# Shaping an antibody Fv against a head-tail connector protein

Our target is a head-tail connector protein from Enterobacteriaceae: MITVSLDEVKNHLRIDHDIFDNDLTLKLQAAEARVLAHCQGTDFNKLNDQEILLIKAAMLNLIGFMDRVRAGEERDDKNYLPPSVHQLLMPFRTPGII

Our starting Fv, numbered sequentially along each chain: VH: EVQLVESGGGLVQPGGSLRLSCAASGFSINDYTIHWVRQAPGKGLEWVGWIDAEKGKTDYADSVKGRFTISADTSKNTAYLQMNSLRAEDTAVYYCARFTLDDAYWGQGTLVTVSS VL: DIQMTQSPSSLSASVGDRVTITCRASQDISIGLAWYQQKPGKAPKLLIYSARRLHSGVPSRFSGSGSGTDFTLTISSLQPEDFATYYCQQDSTKRLTFGQGTKVEIK

Co-folded model of the target and the binder:
């Protein structure tokens, strides 16, 4: 399983305090859920270090998007992936579609 | 459909050797790691190791490292567990499994008994 | 390696009871946790993946929660077919580890 830590999130967002830790944790969990849903069927044990970094980068970018976006504007699109996140995740789709 | 079928279990003396097979169907073992998991009678599950046949990489639990070797024959779509220097505590049902994010496929298991 | 500790080792409950099983990781595994059900003589069956996501075909009375080090499997209304042993598994690392199991007995 691939995920990012709260410290990695805070570094990405350049946050050096704990005031928003509960909010960031919720966004982290939401971003993990969305990225991992895109990666259904993936065997994470087969991933090399660069592939792991792509998935982590997708999670961090999605968290950054959620943190910047006004709630009303994005509330109705819970499955939305920004184009930059979608591009990072393209290699990890489920194989074998007939 | 995805299926895993173990074979090769049996009775073996301490210090002996045995090779288990895990025949896969419905997917290529080049595309997914194959795990071995064992369960001693009346006990819990213990991860044994995995193989990535495509990259030729393996890893093992400390309890079996140096004694067990996982290999694969992609032309037969089959993984193997070579068990050497067997001990009484290696007595277990041995499963092979394929784990992904949202799914797990297990074989039926094959019993290995190490006894004098 | 990451140690997984389950509690309790066994429990007895009546049909209709709410049952809670806990799993603690020796280090932060985020949501890298799965729950399995195993009946005697059978291979384990995946119930929950990614800590709280229900596997296809699993009844909705099963739920998972937690992240980090503390995780919970809940059966909201125990049924007779839920007599089994339950295992947590961390899959946060490539070296998988299991909890020691929780045997659930009806009655």
């Amino acid at each position: 399983m691939i995920t990012v830590s709260l410290d990695e999130v805070k570094n990405h967002l350049r946050i050096d305090h704990d005031i928003f830790d509960n909010d960031l944790t919720l966004k982290l969990q939401a971003a993990e859920a969305r990225v991992l849903a895109h990666c259904q069927g993936t065997d994470f044990n087969k991933l090399n270090d660069q592939e792991i970094l792509l998935i982590k980068a997708a999670m961090l970018n999605l968290i950054g998007f959620m943190d910047r976006v006004r709630a009303g504007e994005e509330r109705d699109d819970k499955n939305y992936l920004p184009p930059s996140v979608h591009q990072l995740l393209m290699p990890f789709r489920t194989p074998g579609i007939i | 459909e995805v299926q895993l079928v173990e074979s090769g279990g049996g009775l073996v003396q301490p210090g002996g050797s045995l090779r288990l097979s895990c025949a896969a169907s419905g997917f290529s073992i080049n595309d997914y790691t194959i795990h071995w998991v064992r369960q001693a009678p009346g006990k819990g599950l213990e991860w044994v190791g995995w193989i990535d046949a495509e990259k030729g990489k393996t890893d093992y639990a400390d309890s079996v490292k140096g004694r067990f070797t996982i290999s694969a024959d992609t032309s037969k779509n089959t993984a193997y567990l070579q068990m050497n220097s067997l001990r009484a505590e290696d007595t277990a049902v041995y499963y092979c499994a394929r784990f992904t994010l949202d799914d797990a496929y297990w074989g039926q298991g094959t019993l290995v008994t190490v006894s004098s | 390696d990451i140690q997984m500790t389950q509690s309790p080792s066994s429990l007895s409950a009546s049909v209709g009871d709410r049952v809670t099983i806990t799993c603690r990781a020796s280090q932060d595994i985020s949501i890298g946790l799965a729950w399995y059900q195993q009946k005697p003589g059978k291979a384990p069956k995946l119930l929950i993946y990614s800590a709280r996501r229900l596997h296809s075909g699993v009844p909705s009375r099963f739920s998972g929660s937690g992240s980090g080090t503390d995780f919970t499997l809940t059966i909201s209304s125990l049924q007779p077919e839920d007599f089994a042993t339950y295992y947590c598994q961390q899959d946060s690392t490539k070296r998988l580890t299991f909890g020691q199991g929780t045997k659930v007995e009806i009655k």

Every structure and outcome here is a model's prediction, not an experimental measurement.

## The target's N-terminus and the loop around Gly41

We begin with VL G32Y + VL D91L. VL Gly32 grazes target Met1, while VL Asp91 rests against it and shares a backbone hydrogen bond. Predicted affinity drops sharply, so the starting design remains the current lead. The mutant has no reliable pose; perhaps the added bulk crowds the target's N-terminus.

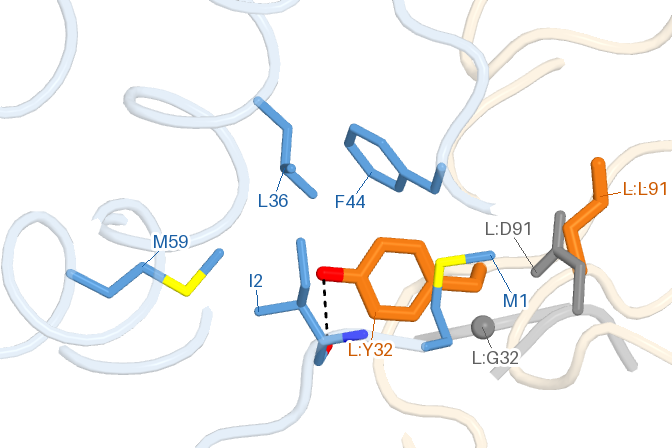
VL G32Y + VL D91L near target Met1, Leu36 and Phe44, with old side chains gray, new ones orange and target residues blue. These views use one predicted model apiece and draw its polar contacts as dashes; the text counts only contacts that most of the models share.

Next comes VH Y32D + VL T93L. VH Tyr32 brushes target Gly41, Asp43 and Lys46; VL Thr93 makes no lasting contact. This mutant is predicted to be a much weaker binder, and we set it aside. Its pose is uncertain, but a new negative charge near target Asp43 could be unfavorable.

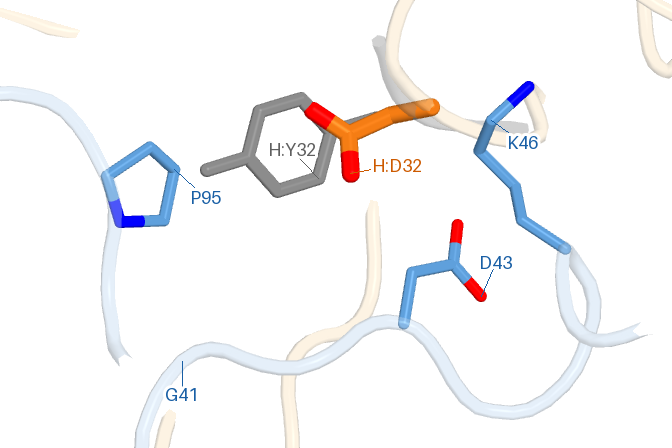
VH Y32D, laid onto the earlier pose, with target Gly41, Asp43 and Lys46.

Now take VH L101N + VL K94H. VH Leu101, in CDR-H3, lies against target Met1, Leu36 and Phe44, with a backbone hydrogen bond to Thr42. VL Lys94 touches target Asn45 and hydrogen-bonds to the Leu47 backbone. Modelled binding is far better, and this becomes the current lead.

VH Asn101 keeps the backbone bond and the contact with target Phe44, and adds hydrogen bonds to the backbone of Leu36, Cys39, Gly41 and Thr42. VL His94 hydrogen-bonds to target Asn45. An amide can satisfy backbone groups as leucine cannot, which plausibly helps, though both replacements arrive together.

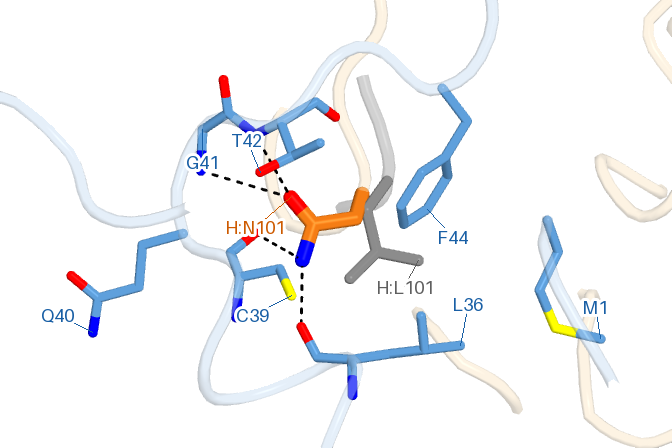
VH L101N among target Leu36, Cys39, Gly41, Thr42 and Phe44.

Consider VH T33Q + VH N101T. VH Thr33, in CDR-H1, hydrogen-bonds to target Asp43, and VH Asn101 holds the network we just saw. Incorporating the pair is expected to reduce affinity greatly, so we keep the current lead. No dependable pose emerges. Glutamine may be too long for the first site, or threonine too short for the second.

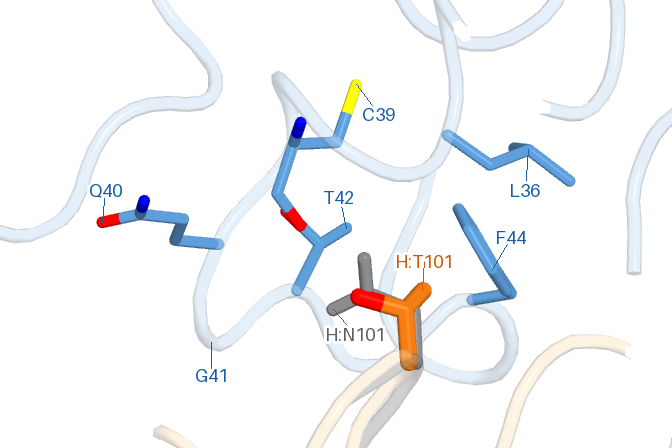
VH N101T, laid onto the earlier pose, with target Leu36, Cys39, Gly41 and Thr42.

We turn to VH D102N + VL S92Y. VH Asp102 touches target Gln40 and hydrogen-bonds to the Gly41 backbone; VL Ser92 only skims target Met1. Predicted affinity goes up, and we carry both forward. VH Asn102 keeps the same contacts without the charge, while VL Tyr92 settles against target Met1 and forms a backbone hydrogen bond with it. Better coverage of that methionine is one possible explanation.

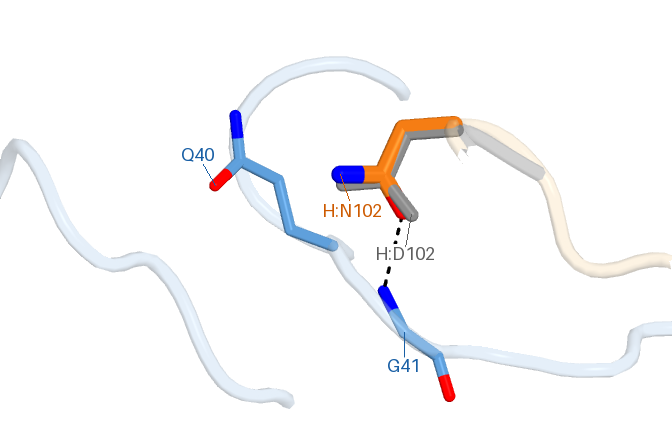
VH D102N beside target Gln40 and Gly41.

## The target's helix and the stretch from Gly41 to Lys46

In VH F99M + VL I31L, we replace a phenylalanine that hardly reaches target Asp43 and a CDR-L1 isoleucine resting on target Glu32 and Ala33. The mutant is computed to bind much more weakly than the current lead, which stays. VH Met99 is just as marginal a contact, and VL Leu31 loses target Glu32. Leucine's different branching may fit the helix poorly, though the methionine could matter too.

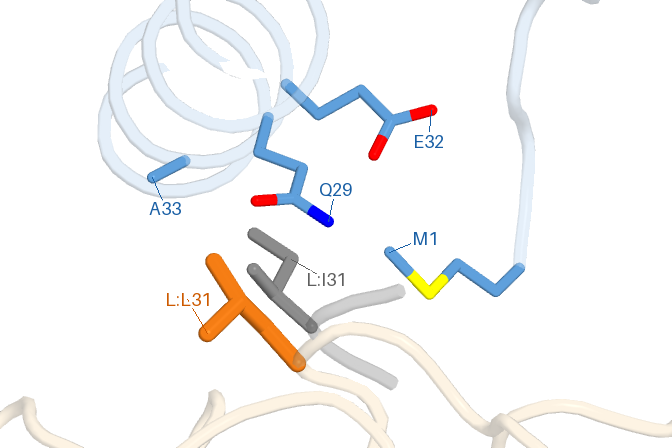
VL I31L with target Met1, Gln29, Glu32 and Ala33.

What about VH T33W + VH K55F? VH Thr33 sits against target Asp43 and Lys46, hydrogen-bonding to the former, and VH Lys55 grazes target Lys46 and Leu47. Predicted binding is far worse, and we discard the pair. There is no trustworthy pose, but tryptophan may simply not fit where a small hydroxyl-bearing residue did.

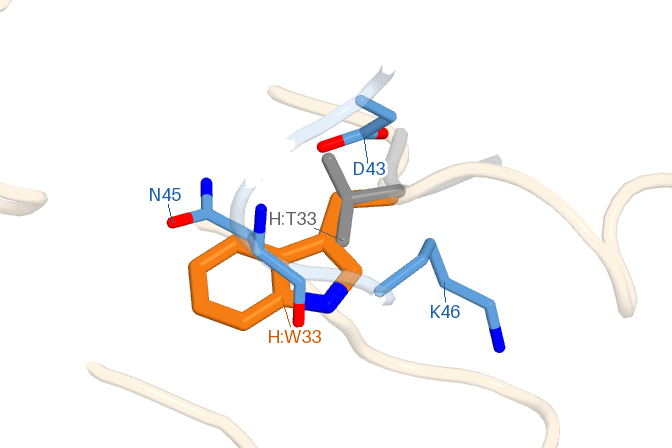
VH T33W, laid onto the earlier pose, with target Asp43, Asn45 and Lys46.

Here is a single replacement, VL H94P, in CDR-L3, where the histidine leans on target Asn45. Incorporating it is predicted to boost affinity, and the mutant becomes the current lead. VL Pro94 scarcely reaches target Asn45, so contacts do not explain the gain. Proline restricts the backbone and might steady the loop.

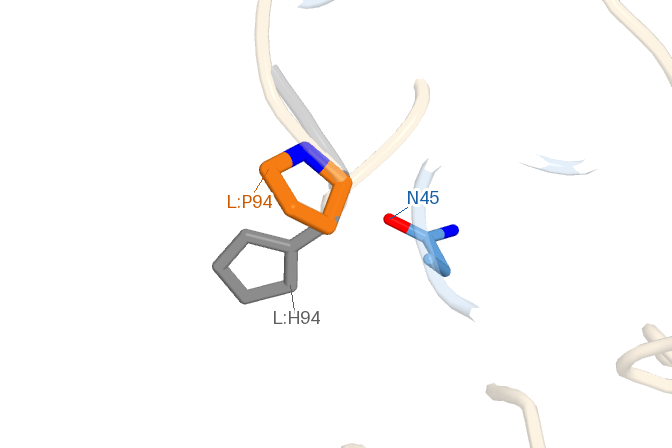
VL H94P next to target Asn45.

Next is VH D52W + VH T100I. VH Asp52, in CDR-H2, forms a salt bridge with target Lys46, and VH Thr100 lies against target Gly41 and Thr42. Predicted affinity falls steeply, and neither replacement is kept. The pose is unresolved. Tryptophan cannot make that salt bridge, and isoleucine may be too bulky beside the target's loop.

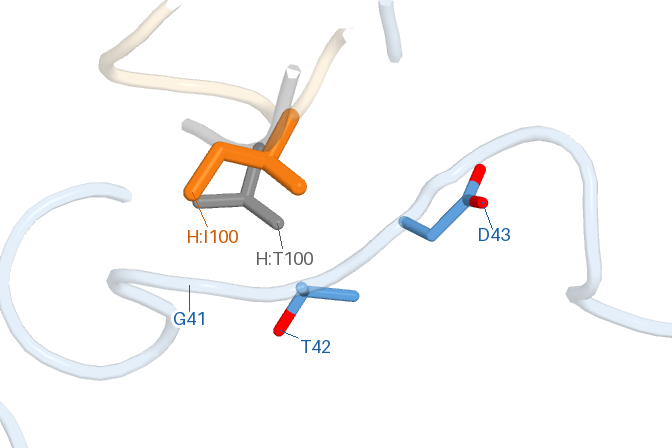
VH T100I with target Gly41, Thr42 and Asp43.

With VH N101L + VL T93I, we revisit the asparagine bonded to the target's backbone and change a threonine that now brushes target Met1. This mutant is modelled as a far weaker binder, so the current lead stands. VH Leu101 regains its old nonpolar contacts but loses the side-chain hydrogen bonds, and VL Ile93 makes no stable contact. VL Arg53 and VL Ser67 also lose contacts with the target's helix. The result supports asparagine at VH 101, without isolating it.

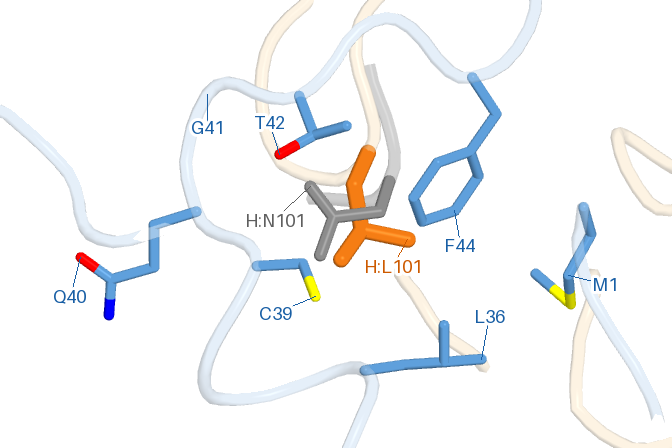
VH N101L among target Met1, Leu36, Gly41, Thr42 and Phe44.

Now VH T100L + VL I31L. VH Thr100 touches target Gly41 and Thr42, and in the current lead VL Ile31 spans target Met1, Gln29, Glu32 and Ala33. Computed binding is much worse, and we drop the mutant. VH Leu100 adds a contact with target Asp43, but VL Leu31 retains only Ala33. Again, leucine seems to cover the helix less well, though again it has company.

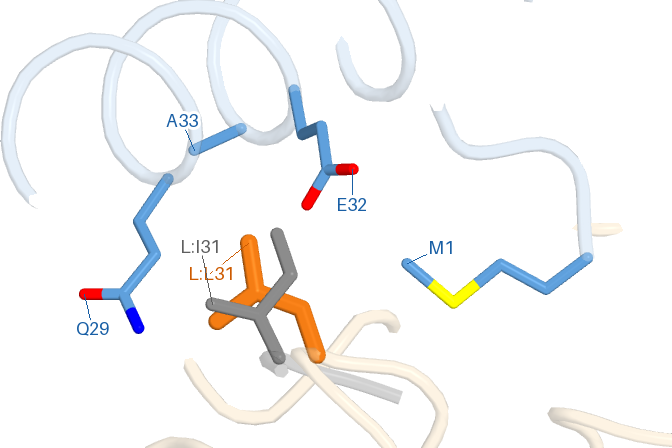
VL I31L facing target Met1, Gln29, Glu32 and Ala33.

Take VH N102A + VL I31S. VH Asn102 hydrogen-bonds to target Gln40 and the Gly41 backbone, while VL Ile31 covers the patch just described. Incorporating these is expected to cut affinity severely, so we leave them behind. VH Ala102 still holds target Gln40 through the backbone but loses Gly41, and neighboring VH Asn101 loses bonds too. VL Ser31 hydrogen-bonds to target Glu32 but gives up Gln29 and Ala33. Both smaller side chains probably leave the interface less well filled.

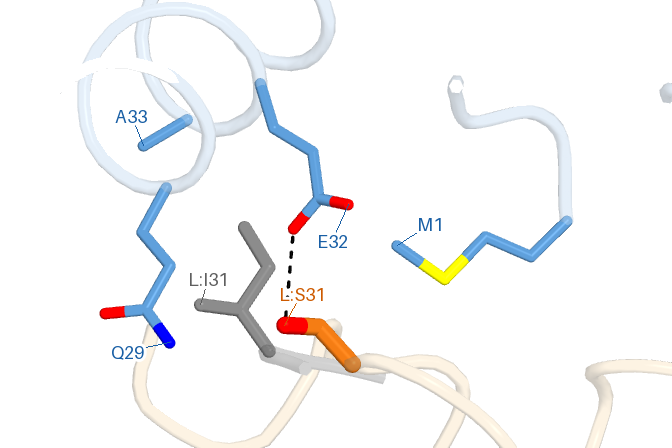
VL I31S with target Met1, Gln29, Glu32 and Ala33.

## The light-chain rim and the surroundings of target Asp43

VL S30P changes a CDR-L1 serine that hydrogen-bonds to target Glu32. Predicted affinity goes down sharply, and the serine stays. VL Pro30 touches target Thr3 instead, and VL Arg53 loses its bond to the target's Ala33 backbone. Proline has neither a hydroxyl nor a backbone NH to donate, and it may also distort this loop.

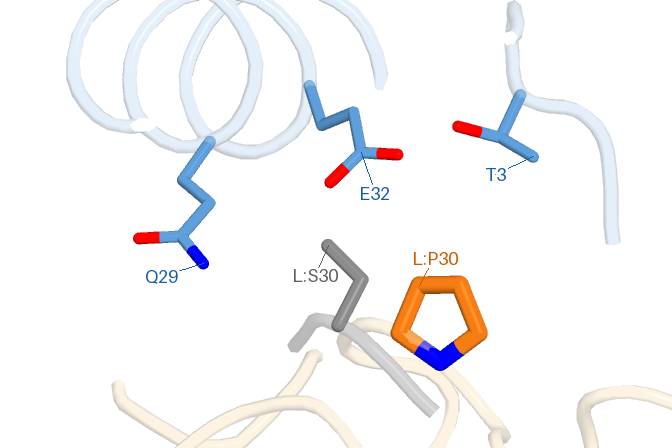
VL S30P near target Thr3, Gln29 and Glu32.

VL R53W alters a CDR-L2 arginine that hydrogen-bonds to the target's Ala33 backbone and rests on Ala37. The mutant is predicted to be neither clearly stronger nor weaker, so we retain the current lead. VL Trp53 keeps the bond and lies on both alanines. Its ring NH can evidently stand in as a donor, suggesting that the positive charge is dispensable.

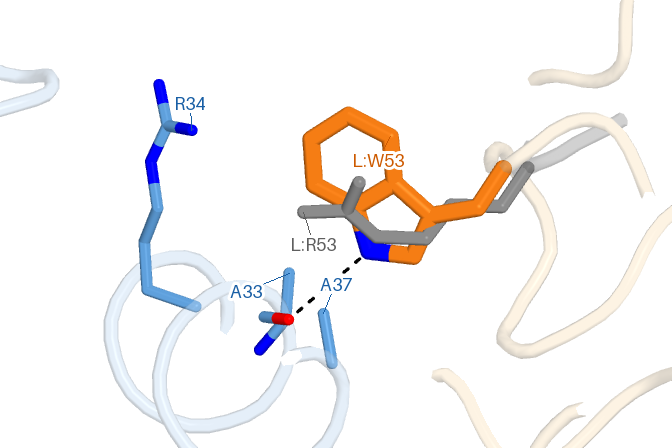
VL R53W beside target Ala33, Arg34 and Ala37.

Now consider VH Y32E + VH T100H. VH Tyr32 lightly touches target Gly41, Asp43 and Lys46, and VH Thr100 rests on target Gly41 and Thr42. Modelled binding is far worse than that of the current lead, which we keep. VH His100 gains a hydrogen bond to the target's Gly41 backbone, but VH Glu32 sits close to target Asp43, and VH Thr33 loses packing there. Charge repulsion would fit the earlier aspartate mutant too, although the histidine may contribute.

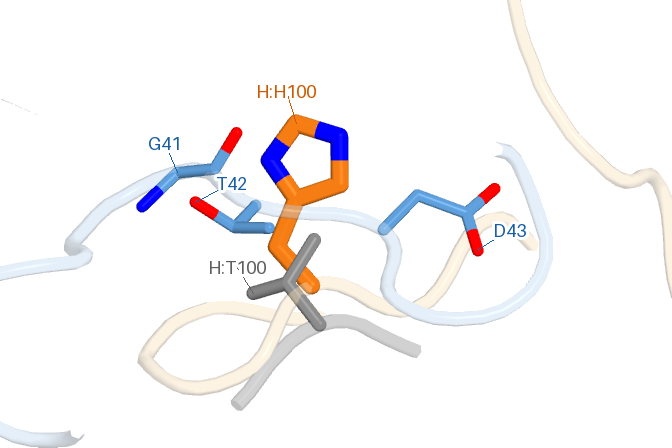
VH T100H with target Gly41, Thr42 and Asp43.

## What this target wants

Our best design carries VH L101N + VH D102N + VL S92Y + VL K94P. It is predicted to bind far better than the start, with a moderately confident interface.

Its sequence: VH: EVQLVESGGGLVQPGGSLRLSCAASGFSINDYTIHWVRQAPGKGLEWVGWIDAEKGKTDYADSVKGRFTISADTSKNTAYLQMNSLRAEDTAVYYCARFTNNDAYWGQGTLVTVSS VL: DIQMTQSPSSLSASVGDRVTITCRASQDISIGLAWYQQKPGKAPKLLIYSARRLHSGVPSRFSGSGSGTDFTLTISSLQPEDFATYYCQQDYTPRLTFGQGTKVEIK

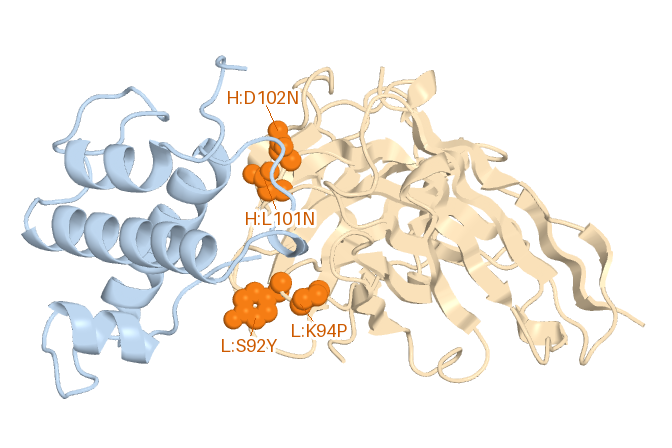
The final complex, with the target pale blue, the binder pale orange and side chains that differ from the start as orange spheres.

At the center, the predictions favor neutral amides: VH Asn101 for the target's backbone from Leu36 to Thr42, and VH Asn102 for target Gln40 and Gly41. They favor keeping small threonines at VH 33 and 100, with acidic VH Asp52 and Glu54 facing target Lys46.

On the light chain, they favor a hydrogen-bond donor, VL Ser30, for target Glu32, and branched VL Ile31 against the helix. VL Asp91 and Tyr92 hold target Met1, proline suits VL 94, and VL 53 accepts arginine or tryptophan.

The predictions argue against proline at VL 30. More tentatively, because these replacements came in pairs, they discourage acids at VH 32, leucine or serine at VL 31, and added bulk at VH 33, 52 and 100 or at VL 32 and 91.